How do you hold on to a greasy patch with charges on either side of it? That is the problem posed by our target, a bacterial NlpC/P60 domain-containing protein, where a binder must cover hydrocarbon while pairing with both acids and arginines.

The target sequence: MLAPDRLAIIALAALLTACASKVPPPYSPSVVTAPAQQFSPAAEDVLFRALGLVGTPYRWGGNTPDSGFDCSGLIGYVYRDAVGISLPRSTRELIAMRAPSIGVNALQSGDLVFFATNGGGQVSHAGIYVGEGRFVHAPRTGGTVRLDSLSNSYWQRSYLSAKRVIFDPRLAQNH

The starting design, a 67-residue minibinder: RIELLRAELRAALREAIKLYDKYAGDEYDDNDDDRYYRAVQRALQAFFRGIFNALYRIRRAIRRLEQ

Predicted starting complex, target first:
């Protein structure tokens, strides 16, 4: 009993993703006045790599696409593969890093988000923020890497903090 | 011109995320024991993995042009 709209979306999304965003009309933009919110190339690489792993099976102790991922294994793989950064393996080590803490209103793609999912306020889970209130994570045994929302009441209640670990040398900014 | 390609790629990513939210979102449904329902969810996750991975590969190609 597969819903007809889900079948249609599967076929249509494959076509639309490839074709619908083709060439805009020719134009010559003047000087682009770049606001302070210019995307870091490294953060964009992390964003796309993390999303590109959605659907990979969860595996306790896993840290590759072929073997599957646990939560910190996904984070480590994405940062190593996309930007060449080695991060600590465990969630406790990740939240303890000497990296800037980021307020929830200042989140940018690539930031690590941390949660206390076992109660008691101690970190037990982490993911990669991908903008617009969403994060990518490997949630638990039996699941897959997935996109979830910080506005969801479960993730909202368990949220602890965020850290930024990306520096883009071409922008020479440490935020 | 690379800036236009990046903007189009970001737009495609946003649309893929909207579709994901609509059709592949909640694996925690009360139908977890339904083998048919779980098979559908695995297929949706694999489908979106294909889309997002394709967008990632395009991003990598654009990055190489920037270097």
């Amino acid at each position: 009993m597969l819903a007809p709209d889900r079948l249609a979306i599967i076929a249509l999304a494959a076509l639309l993703t490839a074709c619908a965003s083709k060439v805009p009309p020719p134009y010559s933009p003047s000087v682009v006045t770049a606001p302070a919110q210019q995307f870091s190339p490294a953060a964009e690489d992390v964003l796309f790599r993390a999303l590109g792993l959605v659907g990979t099976p969860y595996r306790w102790g896993g840290n590759t696409p072929d073997s599957g991922f646990d939560c910190s294994g996904l984070i480590g793989y994405v940062y190593r593969d996309a930007v060449g950064i080695s991060l600590p393996r465990s969630t406790r080590e990740l939240i303890a890093m000497r990296a800037p803490s980021i307020g929830v209103n200042a989140l940018q793609s690539g930031d690590l988000v941390f949660f206390a999912t076992n109660g008691g306020g101690q970190v037990s889970h982490a993911g990669i923020y991908v903008g617009e209130g969403r994060f990518v994570h490997a949630p638990r045994t039996g699941g897959t890497v997935r996109l979830d929302s910080l506005s969801n009441s479960y993730w909202q209640r368990s949220y602890l903090s965020a850290k930024r670990v990306i520096f883009d040398p071409r922008l020479a900014q440490n935020h | 011109r690379i800036e236009l390609l990046r903007a189009e790629l970001r737009a495609a990513l946003r649309e893929a995320i909207k579709l994901y939210d609509k059709y592949a979102g909640d694996e925690y449904d009360d139908n977890d024991d339904d083998r048919y329902y779980r098979a559908v969810q695995r297929a949706l996750q694999a489908f979106f993995r294909g889309i997002f991975n394709a967008l990632y590969r395009i991003r990598r190609a654009i990055r190489r042009l920037e270097q």

All structures here are computed, and so is every verdict on whether a mutation strengthens, weakens or preserves binding.

The binder lays two helices over the target's hydrophobic Phe48, Leu51, Val54 and Leu147. Target Glu44 and Asp45 lie at one side, Arg134 and Arg146 at the other. We compare each candidate with the reference, the best design so far.

We begin with R59Q. Binder Arg59, in the second helix, forms salt bridges with target Glu44 and Asp45, hydrogen-bonds to the Pro41 backbone and rests against Phe48. Predicted affinity is higher, so this becomes the reference. Glutamine hydrogen-bonds to both acids and still touches Phe48. As the pose shifts, binder Arg60 pairs with Asp45, Arg63 takes over the Pro41 backbone, and Arg42 reaches the backbone of target Gly142. Perhaps a neutral residue lets the neighbouring arginines engage more easily.

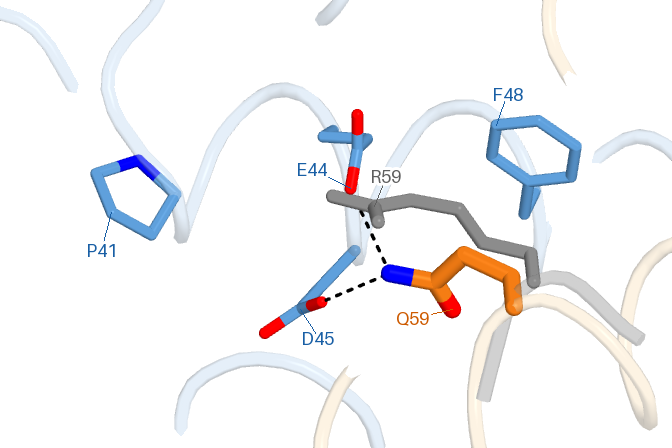
R59Q beside target Pro41, Glu44, Asp45 and Phe48, with the old side chain gray, the new one orange and target residues blue. The close-ups each come from a single predicted structure, whose polar contacts are dashed; the text follows the consensus of the predictions, so the two can differ.

Next is F52Y, at a ring that lies against target Leu51 and Val54. The modelled interaction gets weaker. Tyrosine keeps both contacts, though binder Arg42 loses its hydrogen bond. The added hydroxyl may be a burden in such nonpolar surroundings.

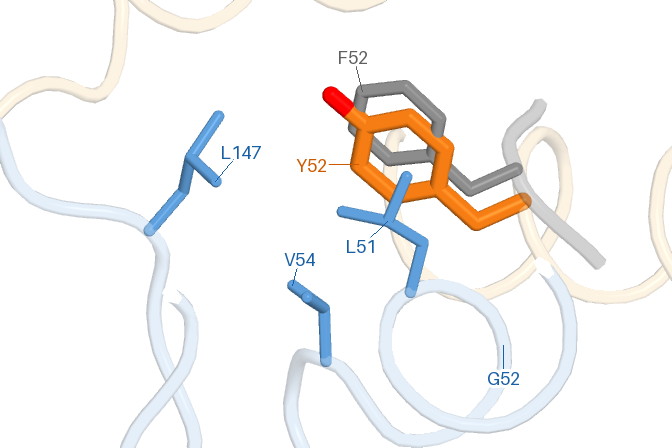
F52Y with target Leu51, Gly52, Val54 and Leu147.

Now take R10M+R14K+D21N+Q59T. In the first helix, Arg10, Arg14 and Asp21 form salt bridges with target Glu44, Glu132 and Arg134, respectively, while Gln59 holds the two acids. The predicted loss is large. No reliable pose emerges, so we can only suspect that too many polar links go at once.

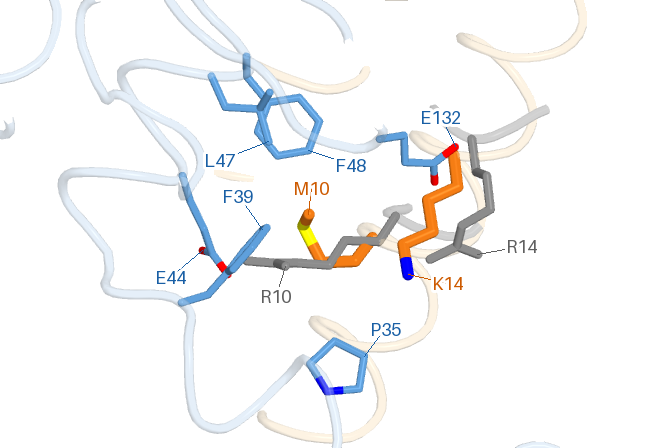
R10M and R14K with target Phe39, Glu44, Phe48 and Glu132.

R10F+D21E+Q41E+Q45D revisits Arg10, which also touches target Phe39, and Asp21, the partner of Arg134. The two glutamines, in the second helix, only graze the area around target Arg146. Here we have a predicted gain, and all four mutations enter the reference. Phe10 settles against Phe39, Glu44 and Phe48, and Glu21 lies along Arg134, keeping the salt bridge. Binder Asp45 hydrogen-bonds to target Thr144, while Glu41 still only grazes Arg146. Broader hydrophobic cover is a plausible reason, but no single mutation can claim the credit.

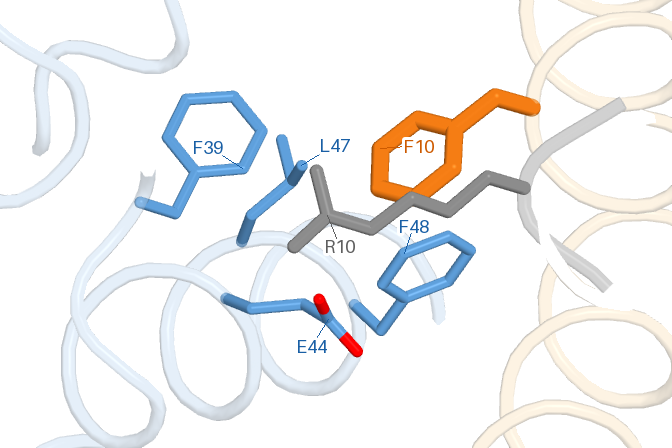
R10F with target Phe39, Glu44, Leu47 and Phe48.

What about R6K, where the arginine pairs with target Glu44? It is predicted to be harmless, with no real gain, and we keep Arg6. Lysine makes the same salt bridge, suggesting that either positive side chain serves.

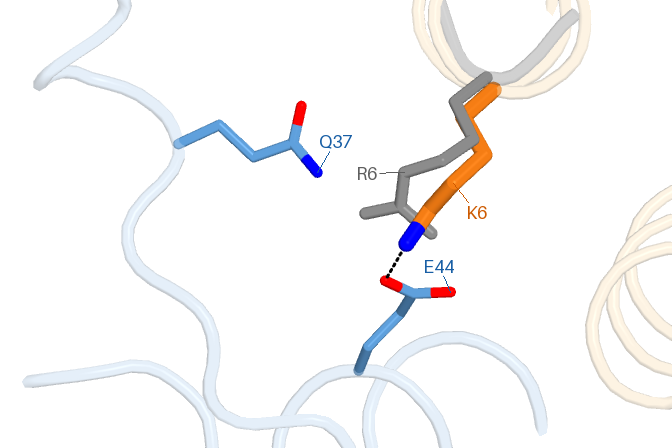
R6K with target Gln37 and Glu44.

In R14D+I17T+D26P+Q59H, Arg14 starts without a steady partner, Ile17 sits against target Arg134 and Leu147, Asp26 brushes Arg146, and Gln59 bonds to both acids. Predicted affinity is lower. Asp14 faces the like charge of target Glu132, Thr17 offers the same partners less hydrocarbon, and Pro26 makes no lasting contact. His59 hydrogen-bonds to Asp45 but no longer to Glu44. Any of these could contribute.

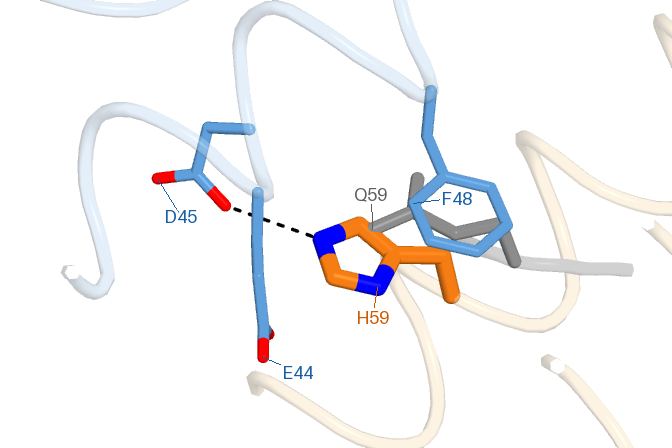
Q59H with target Glu44, Asp45 and Phe48.

N31K changes a binder loop residue that has no lasting contact with the target. Predicted affinity is essentially unchanged, and the reference stands. Lysine finds no partner either, which probably explains it.

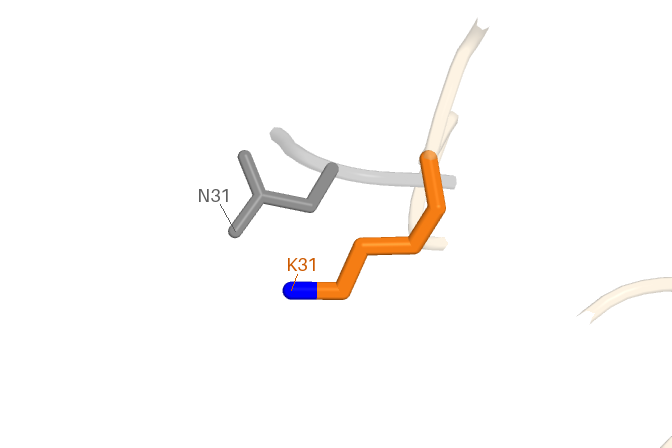
N31K, with the old binder overlaid on the new pose and no target residue near enough to draw.

Consider R14Y+Y20V+D45S+R63Q. Arg14 is unengaged, but Tyr20 touches target Val54 and Leu147 and hydrogen-bonds to the latter's backbone. Binder Asp45 holds Thr144, and Arg63 grips target Pro41, Glu44 and Asp45. The modelled interaction gets much weaker. No trustworthy pose is found, possibly because attachments on both sides are disturbed together.

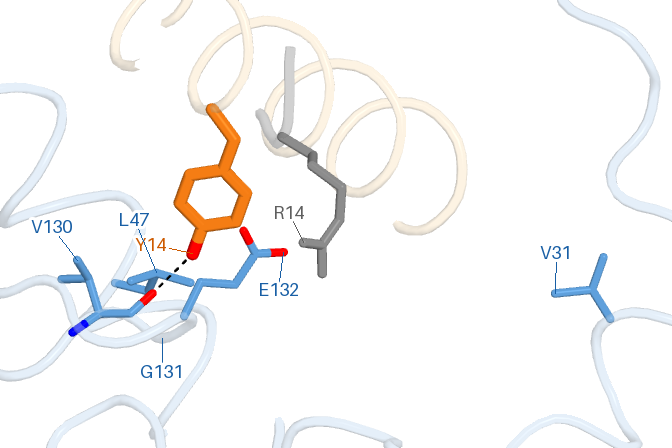
R14Y with target Val31, Leu47, Val130 and Glu132.

L55T+Y56M+Q59I+R63H concentrates on the second helix, where Leu55, Tyr56 and Gln59 all touch target Phe48, and Gln59 and Arg63 engage the acids. This is predicted to be very harmful. Again there is no dependable pose to inspect, but thinning the cover on Phe48 while removing the acids' partners would plausibly cost a lot.

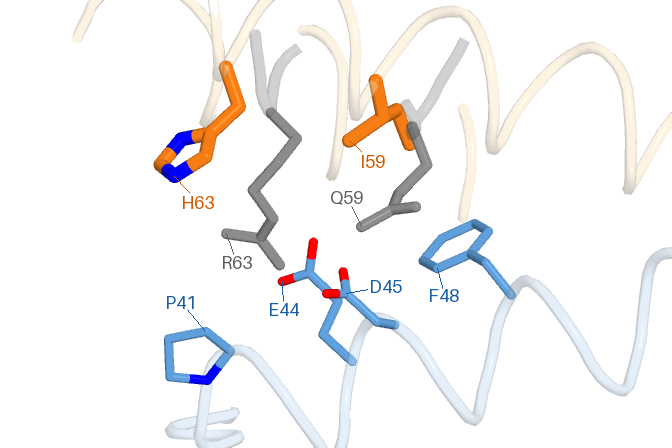
R63H and Q59I, overlaid on the earlier pose, with target Pro41, Glu44, Asp45 and Phe48.

With D32K+R38L+A46I+F47E, we change four residues that lack steady target contacts, one in the loop and three in the second helix. The modelled interaction gets stronger, and the whole set is carried forward. Leu38 rests on target Gly142 and Ile46 grazes Gly55, while Lys32 and Glu47 stay unengaged. In the shifted pose, binder Glu41 forms salt bridges with target Arg140 and Arg146, and Arg42 lies against Thr144. Removing a positive charge near Arg140 may help, though the mutations are not tested separately.

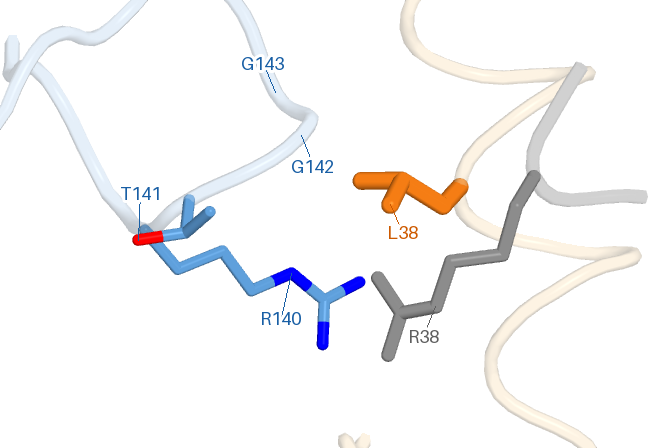
R38L, with the old binder overlaid on the new pose, beside target Arg140, Thr141, Gly142 and Gly143.

Then comes R14K+E21D+D30P+E41M. Arg14 brushes target Ser30 and Thr33, Asp30 is free, Glu21 pairs with Arg134, and Glu41 holds Arg140 and Arg146. The result is a predicted loss. Lys14 barely reaches Glu132, Asp21 keeps its salt bridge, and Pro30 meets target Tyr154. Met41, however, cannot pair with the arginines, and Leu38 leaves Gly142. Those lost salt bridges are a likely contributor.

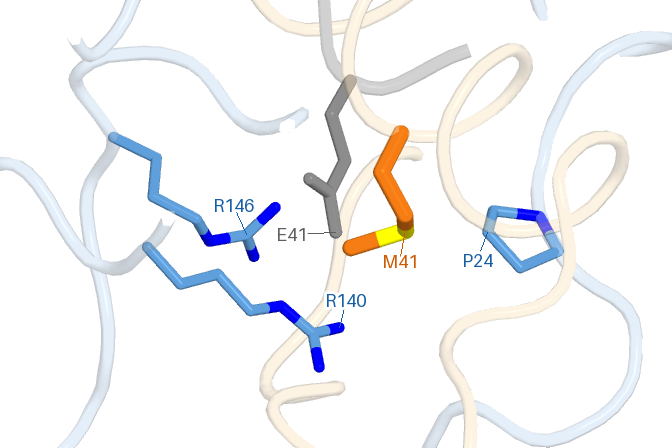
E41M with target Pro24, Arg140 and Arg146.

A24R+D29N+D30Y+L55H alters three unengaged loop residues, along with Leu55, which sits on target Phe48. Predicted affinity is far lower. Arg24 comes close to target Arg146, while Asn29 and Tyr30 find no partners. His55 still touches Phe48 and hydrogen-bonds to Glu44, but binder Glu41 loses Arg140. Charge repulsion and a polar ring on the hydrophobic patch are both suspects.

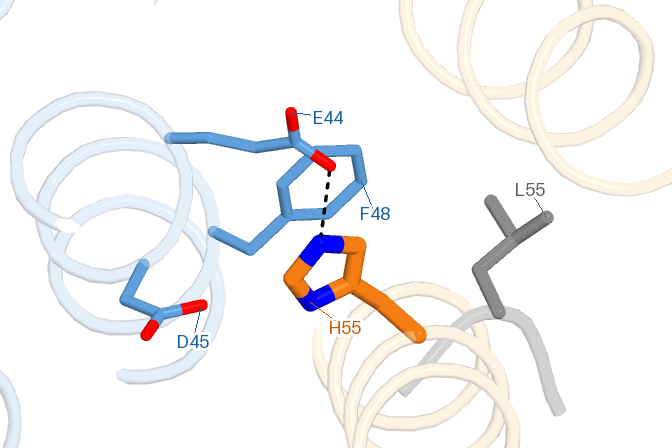
L55H, with the old binder overlaid on the new pose, beside target Glu44, Asp45 and Phe48.

We try N31K on the present reference, where Asn31 still has no steady partner. It is predicted to be harmless and is not adopted. Lysine again stays clear of the target, so this position seems to matter little.

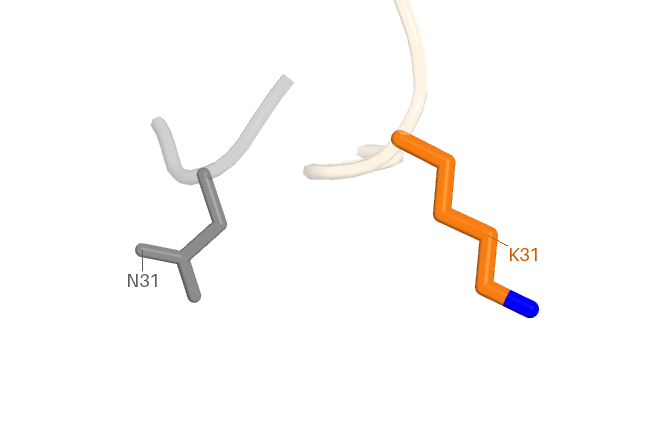
N31K in an overlay of the old binder on the new pose, with no target residue close enough to show.

In R6M+L19R+N53H+Y56P, Arg6 pairs with target Glu44, Leu19 touches Ile9, Asn53 hydrogen-bonds to the Gly52 backbone, and Tyr56 lies against target Phe48 and Arg49. We see a large predicted loss. Met6 and His53 barely reach the old partners, and Arg19 has none. Pro56 touches Phe48 and Gly52, but proline lacks a backbone NH and may distort the helix.

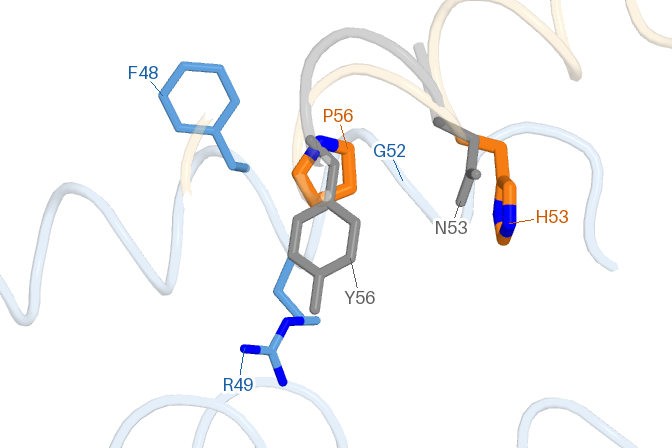
Y56P and N53H, with the old binder overlaid on the new pose, beside target Phe48, Arg49 and Gly52.

Now Y20F+E41D+A43S+R63M. Tyr20 bonds to the backbone of target Leu147, Glu41 holds two arginines, Ala43 is free, and Arg63 pairs with both acids. The modelled interaction becomes far weaker. Phe20 and Met63 still touch the target but lose their polar bonds, and neither Asp41 nor Ser43 makes steady contact. Aspartate may be too short here, although three sets of polar links vanish together.

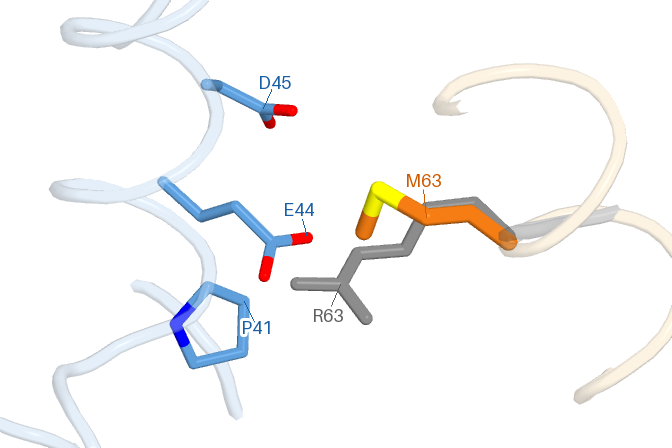
R63M, with the old binder overlaid on the new pose, beside target Pro41, Glu44 and Asp45.

The best design overall therefore carries R59Q+R10F+D21E+Q41E+Q45D+D32K+R38L+A46I+F47E. Its predicted affinity is far higher than at the start, and its interface is modelled with confidence.

Its sequence: RIELLRAELFAALREAIKLYEKYAGDEYDDNKDDRYYLAVERALDIEFRGIFNALYRIQRAIRRLEQ

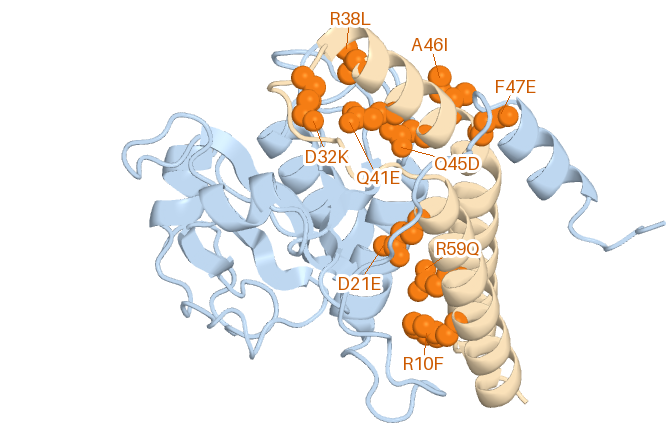
The final complex, with the target pale blue, the binder pale orange and the side chains that differ from the start as orange spheres.

So what does this target want? The predictions favor hydrophobic cover over its Phe48, Leu51 and Val54, supplied by binder Leu9, Phe10, Leu13, Phe52, Leu55 and Tyr56. Binder Ile17 and Tyr20 cover target Leu147, with the tyrosine also bonding to its backbone.

Facing target Glu44 and Asp45, they favor positive side chains at binder positions 6, 60 and 63, with neutral glutamine at 59. Facing target Arg134, Arg140 and Arg146, they favor acids, namely binder Glu21, Glu41 and Asp45, with Leu38 resting on the target's Gly142.

They disfavor a hydroxyl on the ring at binder position 52. Less certainly, because these mutations come in groups, they argue against like charges near target Glu132 or Arg146, polar residues at 55, proline at 56, and shortening or neutralizing Glu41.